Designing a nanobody against SWR1-complex protein 7

The surface this nanobody covers on Kluyveromyces SWR1-complex protein 7 is a run of short helices and loops, with hydrophobic patches between charged side chains. Nothing here is measured: every structure and outcome is a prediction.

Target sequence: MSTQNDSIALLLLQITLYHQQELAHADSSLSLDELLVEPIVDNTVVEKFTSHSMVQIYAPELAPLNIRSIKGLISDLFTNTNIQEPKNLITLANHYYSERLNYLQEEKIPELIQQMKDEYRKLAE

Starting nanobody: QVQLQESGGGLVQTGGSLRLSCKASGRTSRIVAIAWSRQAPGKQREFVASIAWDDGSTYYSGSVKGRFTVSRDNAKETVYLQMNDLKPEDSAVYYCAAIVGLTPNPRGEGYAYWGRGTQVTVSS

Folding the sequences together gives this model.
Amino acid sequence: MSTQNDSIALLLLQITLYHQQELAHADSSLSLDELLVEPIVDNTVVEKFTSHSMVQIYAPELAPLNIRSIKGLISDLFTNTNIQEPKNLITLANHYYSERLNYLQEEKIPELIQQMKDEYRKLAE
Amino acid sequence: QVQLQESGGGLVQTGGSLRLSCKASGRTSRIVAIAWSRQAPGKQREFVASIAWDDGSTYYSGSVKGRFTVSRDNAKETVYLQMNDLKPEDSAVYYCAAIVGLTPNPRGEGYAYWGRGTQVTVSS
């Protein structure tokens, strides 16, 4: 149950990462390498995250969060995600992507296979 | 770990009032916000109201705005939901949720620690 929110973490990291790429592209004084470690979190990140359908549908309690709260979520990801690589937006996003793939392979696909077996049994009755 | 305990639910007539409490304990320094959500039988969980842990900013769903007020007592680490002008449609189990982050801790929580819930029943 608790690890089922890896998709929400990945979403926030991807929105934040993309925004840093846009900022660095638009302003040559900004270093993408520095932004990957200490991202600029502004209202663009907040609005894209809180308005996203994944948040609205699966985690509606996150939708009213303000910018300070969203910065807190990003800080939590940096502080509390345990990985071997140096932490930045890319390595953190890759971690949550891998966790999501592992969930699909180890839990969701076997569950779907069992549901299909149950449906075939009903058809044979 | 953050532990939450709701209280104050009960039976009330249409038009009446109730005040719910949510007491937070444990590692409350990670709390970003406290939210109230509710779930009636056979329905999806619905966001009700929230309060930011640091500055006390509040937010309300459209269905309760103007009737419900969320507030916080920092000395007791308690959040309240004052519910006025209650309607039968407000009947549900009410949950408080402490929004802490998107990483699981060693005991594995999603984006929030959840209380057990408290039943609110509004009679006609």

Numbering is sequential along each chain, without an antibody scheme. At the start, the binder's framework and CDR3 surround target Glu61, CDR2 faces target Pro64 and Arg68, and CDR1 and CDR3 meet at target Asp76. Each variant edits the current lead, initially this starting design, and is compared with it.

1. Ser50Asp/Gly101Ser is predicted to be strongly deleterious. In CDR2, Asp50 gains a salt bridge to target Arg68, and in CDR3, Ser101 hydrogen bonds to target Asp76. But the pose shifts, and binder Arg30, Val32 and Ala35 lose contacts, which may outweigh the gains.

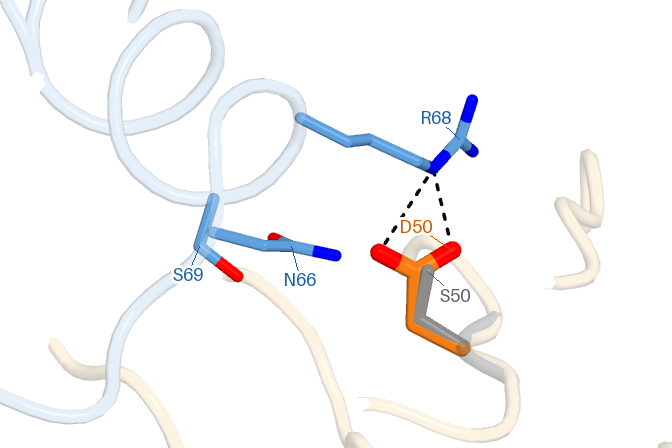
Ser50Asp near target Asn66, Arg68 and Ser69, with the old binder laid onto the new pose; the old side chain is gray, the new orange and the target blue. These views use one predicted model apiece and draw its polar contacts as dashes; some don't hold up in repeat predictions, and the text doesn't count them.

2. Val100His/Gly110Tyr, both in CDR3, is predicted to be neutral. His100 only grazes target Asp76, as valine did. Tyr110 now lies against target Ser2 and Asn5 and hydrogen bonds to the Ser2 backbone, to no evident benefit.

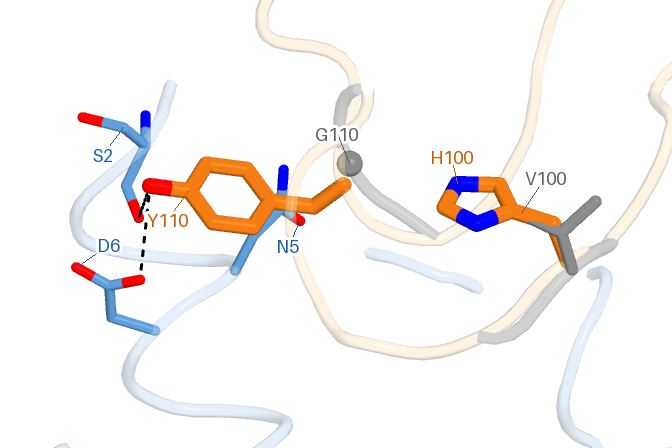
Gly110Tyr and Val100His, with target Ser2, Asn5 and Asp6.

3. Asp54Thr/Tyr59Leu underperforms in silico. Leucine keeps tyrosine's contact with target Pro64, but uncharged threonine gives up the salt bridge to target Arg68 and scarcely reaches it. That is a plausible cost of this CDR2 pair.

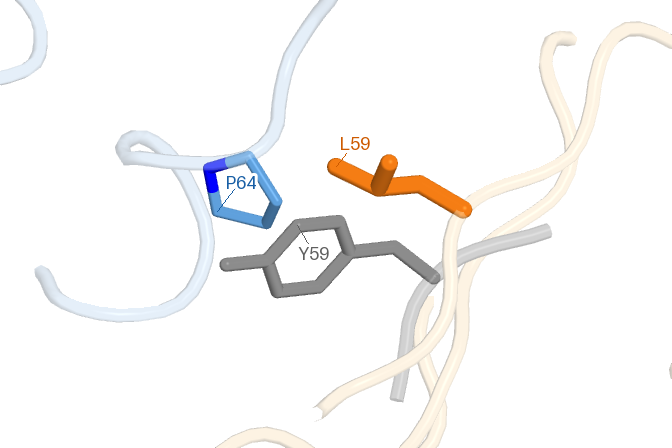
Tyr59Leu beside target Pro64.

4. Ser50Leu/Tyr59Ser outperforms in silico and becomes the current lead. Ser50 only brushed target Pro64, whereas Leu50 rests against target Leu65, a hydrophobic match. Ser59 largely lets go of Pro64. Binder Val32 gains target Gly72 and Leu73, while some contacts with target Glu61 disappear. Better nonpolar packing may explain the gain.

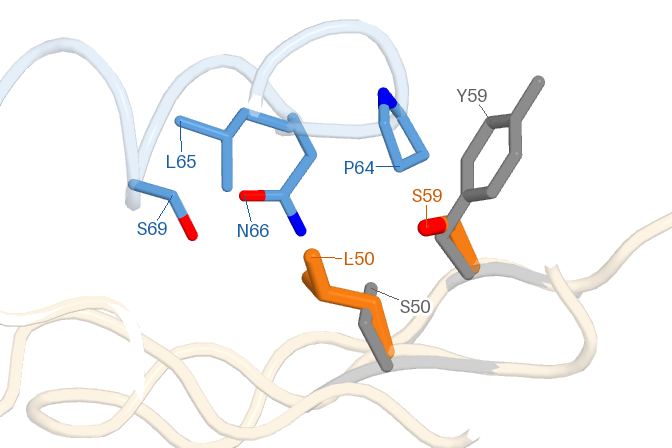
Ser50Leu and Tyr59Ser near target Pro64, Leu65, Asn66 and Ser69, with the old binder laid onto the new pose.

5. Ser57Asp/Thr103Leu is predicted to be harmless but no improvement. CDR2 position 57 trades a hydrogen bond to target Asn66 for contact with target Arg68. In CDR3, Leu103 loses threonine's hydrogen bonds to target Asp76, keeps target Asn80, and bonds to target Asn5 through its backbone. The exchanges seem to balance.

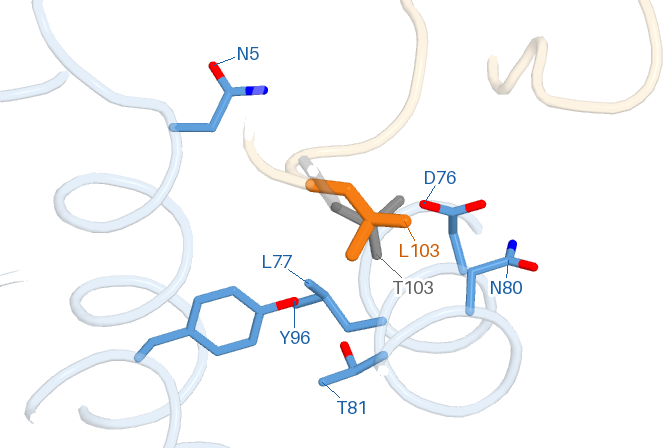
Thr103Leu with target Asn5, Asp76, Leu77 and Asn80.

6. Ser59Arg/Gly110Ala has no clear predicted effect. Long Arg59 reaches the backbone of target Pro64 and Leu65 with hydrogen bonds that serine lacked, while Ala110 loses a faint touch on target Asn5. The contacts do not explain why the new bonds bring nothing.

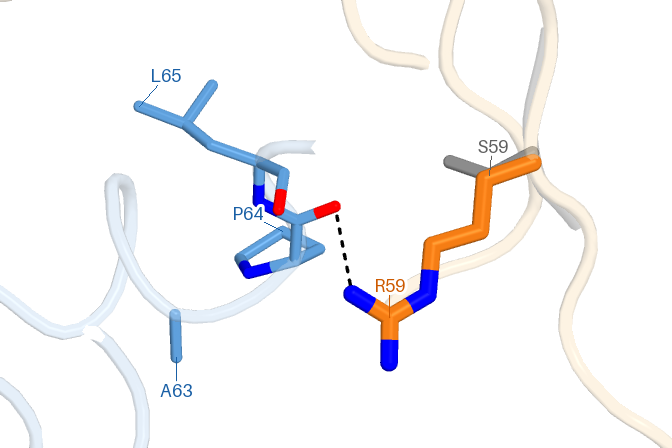
Ser59Arg beside target Ala63, Pro64 and Leu65.

7. Ala52Leu/Thr103Asn performs like the current lead in silico. In a shifted pose, CDR2 position 52 loses target Arg68, and Asn103 leaves target Asp76 to hydrogen bond with target Tyr96 and the Asn80 backbone. Binder Val32 and Leu50 lose packing, perhaps offset by restored contacts with target Glu61.

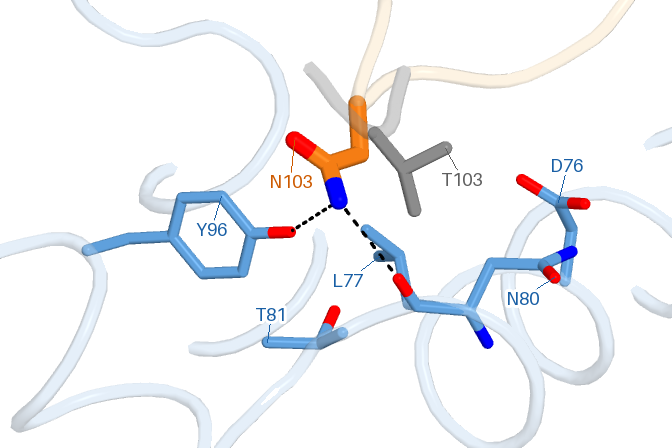
Thr103Asn with target Asp76, Asn80 and Tyr96.

8. Val32Tyr/Asp54Gln is predicted to be neutral. In CDR1, Tyr32 keeps valine's contacts with target Gly72 and Leu73 and adds a hydrogen bond to the Gly72 backbone. Gln54 loses the salt bridge but still lies against target Arg68, so the charge may be dispensable, at least alongside Tyr32.

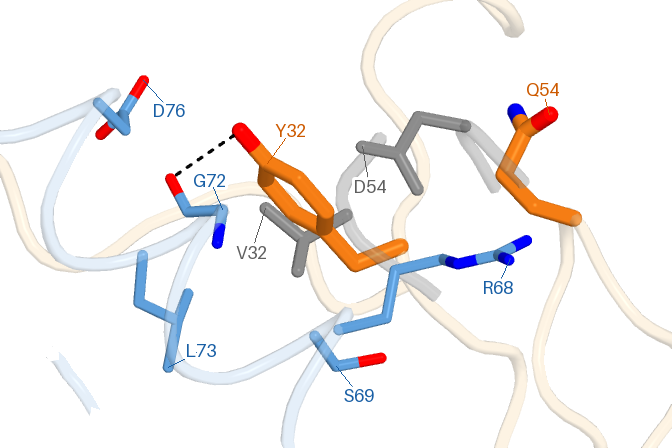
Val32Tyr and Asp54Gln with target Arg68, Gly72 and Leu73.

9. Leu50Gln/Tyr111Lys is predicted to destabilize the complex. Gln50 keeps target Leu65 and adds a hydrogen bond to target Ser69. In CDR3, Lys111 retains tyrosine's neighbors but loses its hydrogen bond to target Glu61, and forms no salt bridge instead. Either polar replacement may fit poorly against the target's leucines.

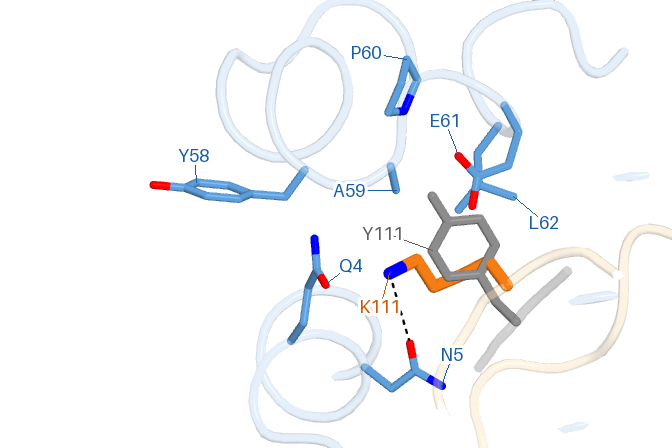
Tyr111Lys among target Asn5, Ala59, Glu61 and Leu62.

10. For Ala52Val/Asp54Tyr, the predicted effect is negative. Position 52 moves from target Arg68 to Ser69, and bulky Tyr54 finds no lasting partner in place of the salt bridge. Both positions abandon Arg68, which is the likely cost.

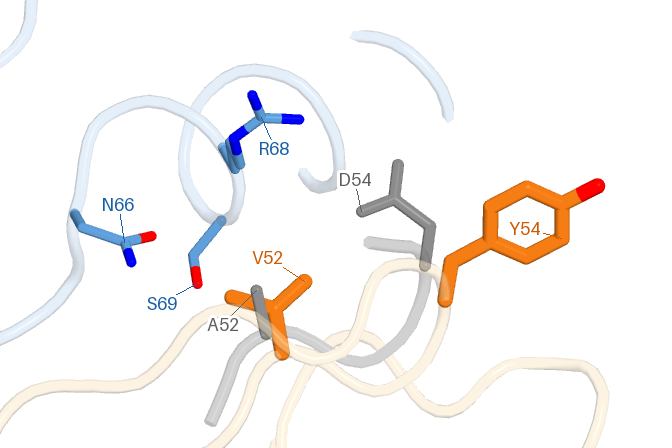
Ala52Val and Asp54Tyr near target Asn66, Arg68 and Ser69.

11. Leu102Asp/Thr103Pro is predicted to be very harmful. Binder Leu102 had touched target Ile8, Ala9 and Leu73, and both old residues had hydrogen bonded to target Asp76. Now the nanobody has no reliable placement. Aspartate could repel Asp76 and proline lacks a backbone NH to donate, but these remain guesses.

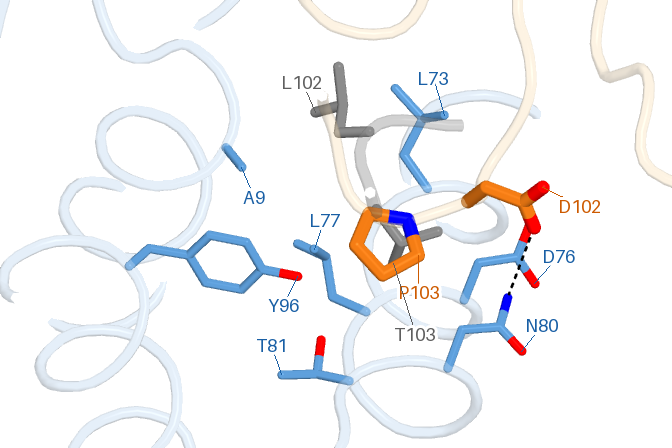
Thr103Pro and Leu102Asp with target Ala9, Leu73, Asp76 and Asn80.

12. Val32Ser/Tyr111Ile underperforms severely in silico. Again the binding position is too uncertain to read new contacts. Serine offers less nonpolar surface to target Gly72 and Leu73, and isoleucine lacks tyrosine's ring and hydroxyl for target Glu61. Either loss could matter.

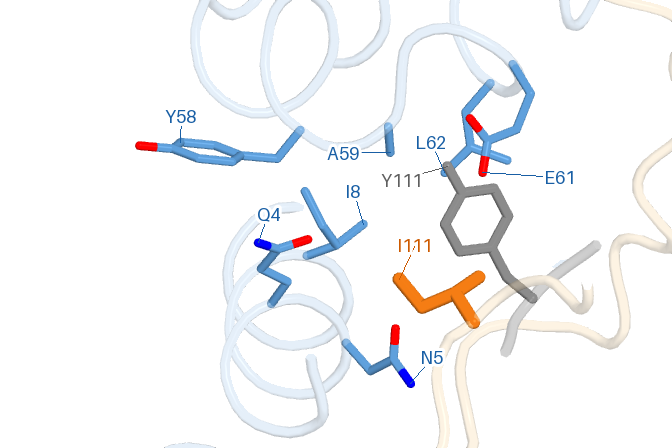
Tyr111Ile near target Ile8, Ala59, Glu61 and Leu62.

13. Arg30Ser/Glu109Gln is predicted to be deleterious. In CDR1, short Ser30 loses arginine's salt bridge to target Asp76 and finds no substitute. CDR3 position 109 loses only a glancing contact with target Asn5, so suspicion falls on position 30.

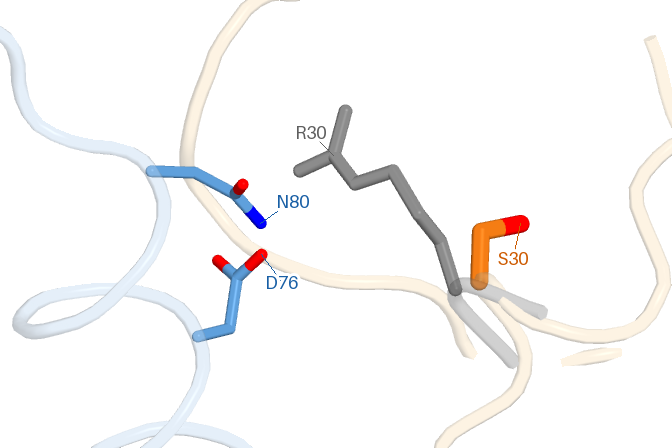
Arg30Ser near target Asp76 and Asn80.

14. Arg30Gln/Leu102His is predicted to stabilize the complex greatly and becomes the current lead. The pose shifts, and Gln30 trades the salt bridge for a hydrogen bond to target Asn80. His102 leaves leucine's hydrophobic partners and bonds to target Asp76 through both backbone and side chain, as binder Thr103 lets go. Binder Ala35 and Ser37 regain target Glu61. Histidine may suit this acidic spot, although neither edit is tested alone.

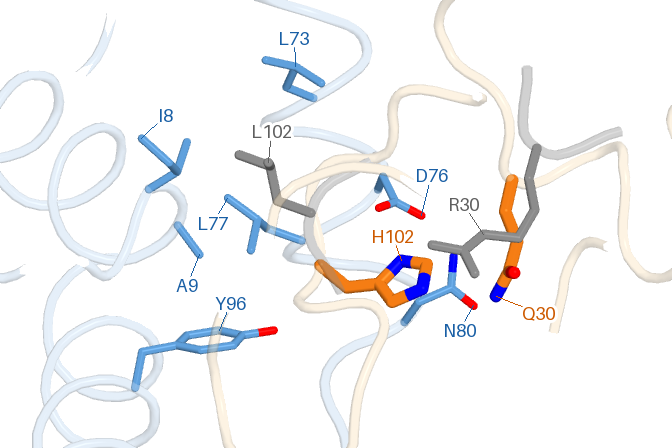
Leu102His and Arg30Gln with target Ile8, Leu73, Asp76 and Asn80.

15. With Gly108Val/Tyr111Leu, the predicted effect is strongly negative. In CDR3, Val108 loses glycine's faint contacts. Leu111 touches target Ile8 and Ala9 but leaves target Ala59, Glu61 and Leu62, and binder Gln30 and Leu50 lose their partners too. Tyrosine may anchor the wider interface, though valine could also strain the loop.

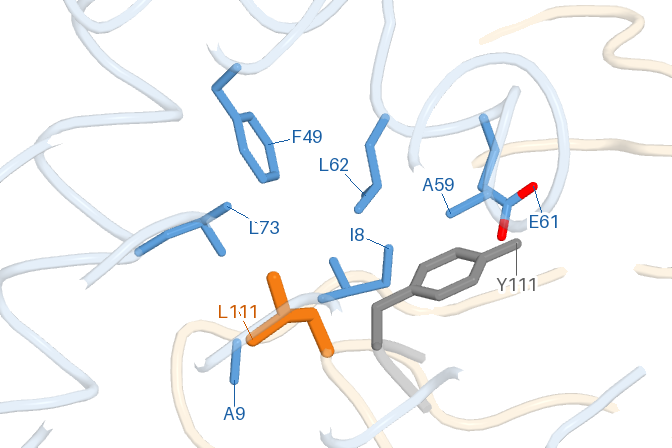
Tyr111Leu with target Ile8, Ala9, Glu61 and Leu62.

16. Gln30Arg/Pro106Lys is predicted to be harmful. Arg30 restores the salt bridge to target Asp76 but loses the hydrogen bond to target Asn80, and Lys106 loses proline's slight touch on target Glu99. The pose shifts, pulling binder Ala35 and Ser37 from target Glu61. Arginine may compete with binder His102, or CDR3 may miss proline's rigidity.

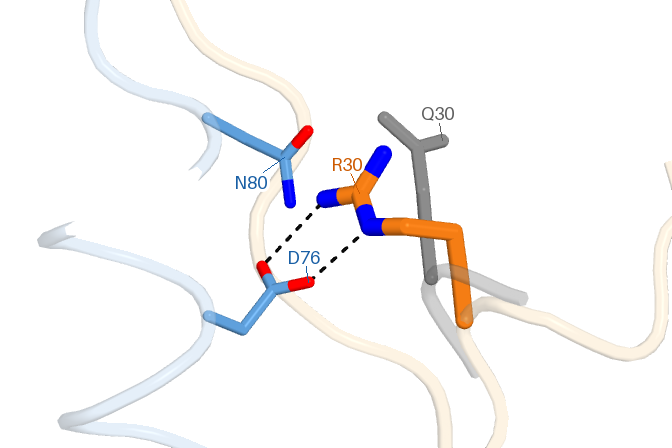
Gln30Arg beside target Asp76 and Asn80.

17. Gln30Ser/Ser59Tyr matches the current lead in silico. Ser30 preserves the hydrogen bond to target Asn80, and Tyr59 touches target Pro64, as serine does in this pose. Serine at 30 seems acceptable now that it has a partner, and the tolerated return of tyrosine hints that Leu50 drove the gain in variant 4.

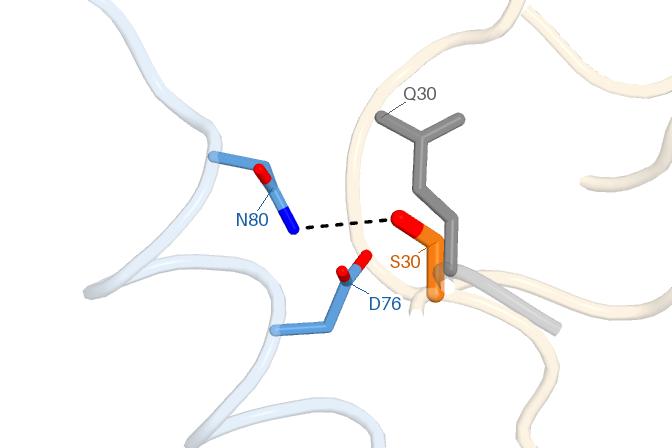
Gln30Ser beside target Asp76 and Asn80.

The best design is variant 14, carrying Arg30Gln/Ser50Leu/Tyr59Ser/Leu102His. It far outperforms the start in silico, and its interface is modelled with confidence.

Final nanobody: QVQLQESGGGLVQTGGSLRLSCKASGRTSQIVAIAWSRQAPGKQREFVALIAWDDGSTSYSGSVKGRFTVSRDNAKETVYLQMNDLKPEDSAVYYCAAIVGHTPNPRGEGYAYWGRGTQVTVSS

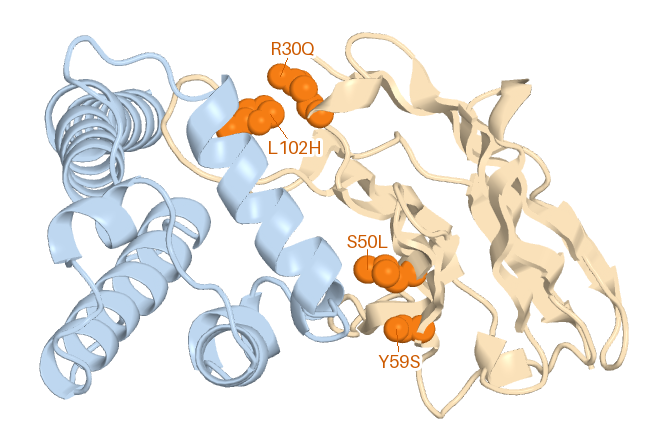
The final complex, with the target pale blue, the binder pale orange and side chains that differ from the start as orange spheres.

So what does this target want? The predictions favor surrounding target Glu61 with binder Ser37, Arg45, Phe47 and Tyr111. Every variant replacing that tyrosine does worse, though each carries a second edit. They favor nonpolar packing from Leu50 against target Leu65, and valine or tyrosine at 32 against target Gly72 and Leu73.

They also favor hydrogen-bond donors for target Asp76, notably binder His102, together with a neutral polar residue at 30 for target Asn80. Binder position 54 should stay in touch with target Arg68, as aspartate and glutamine do. Positions 59, 103 and 110 tolerate some variety.

The predictions argue against aspartate at 50, the aspartate and proline pair at 102 and 103, and added salt bridges that come at the expense of the surrounding interface.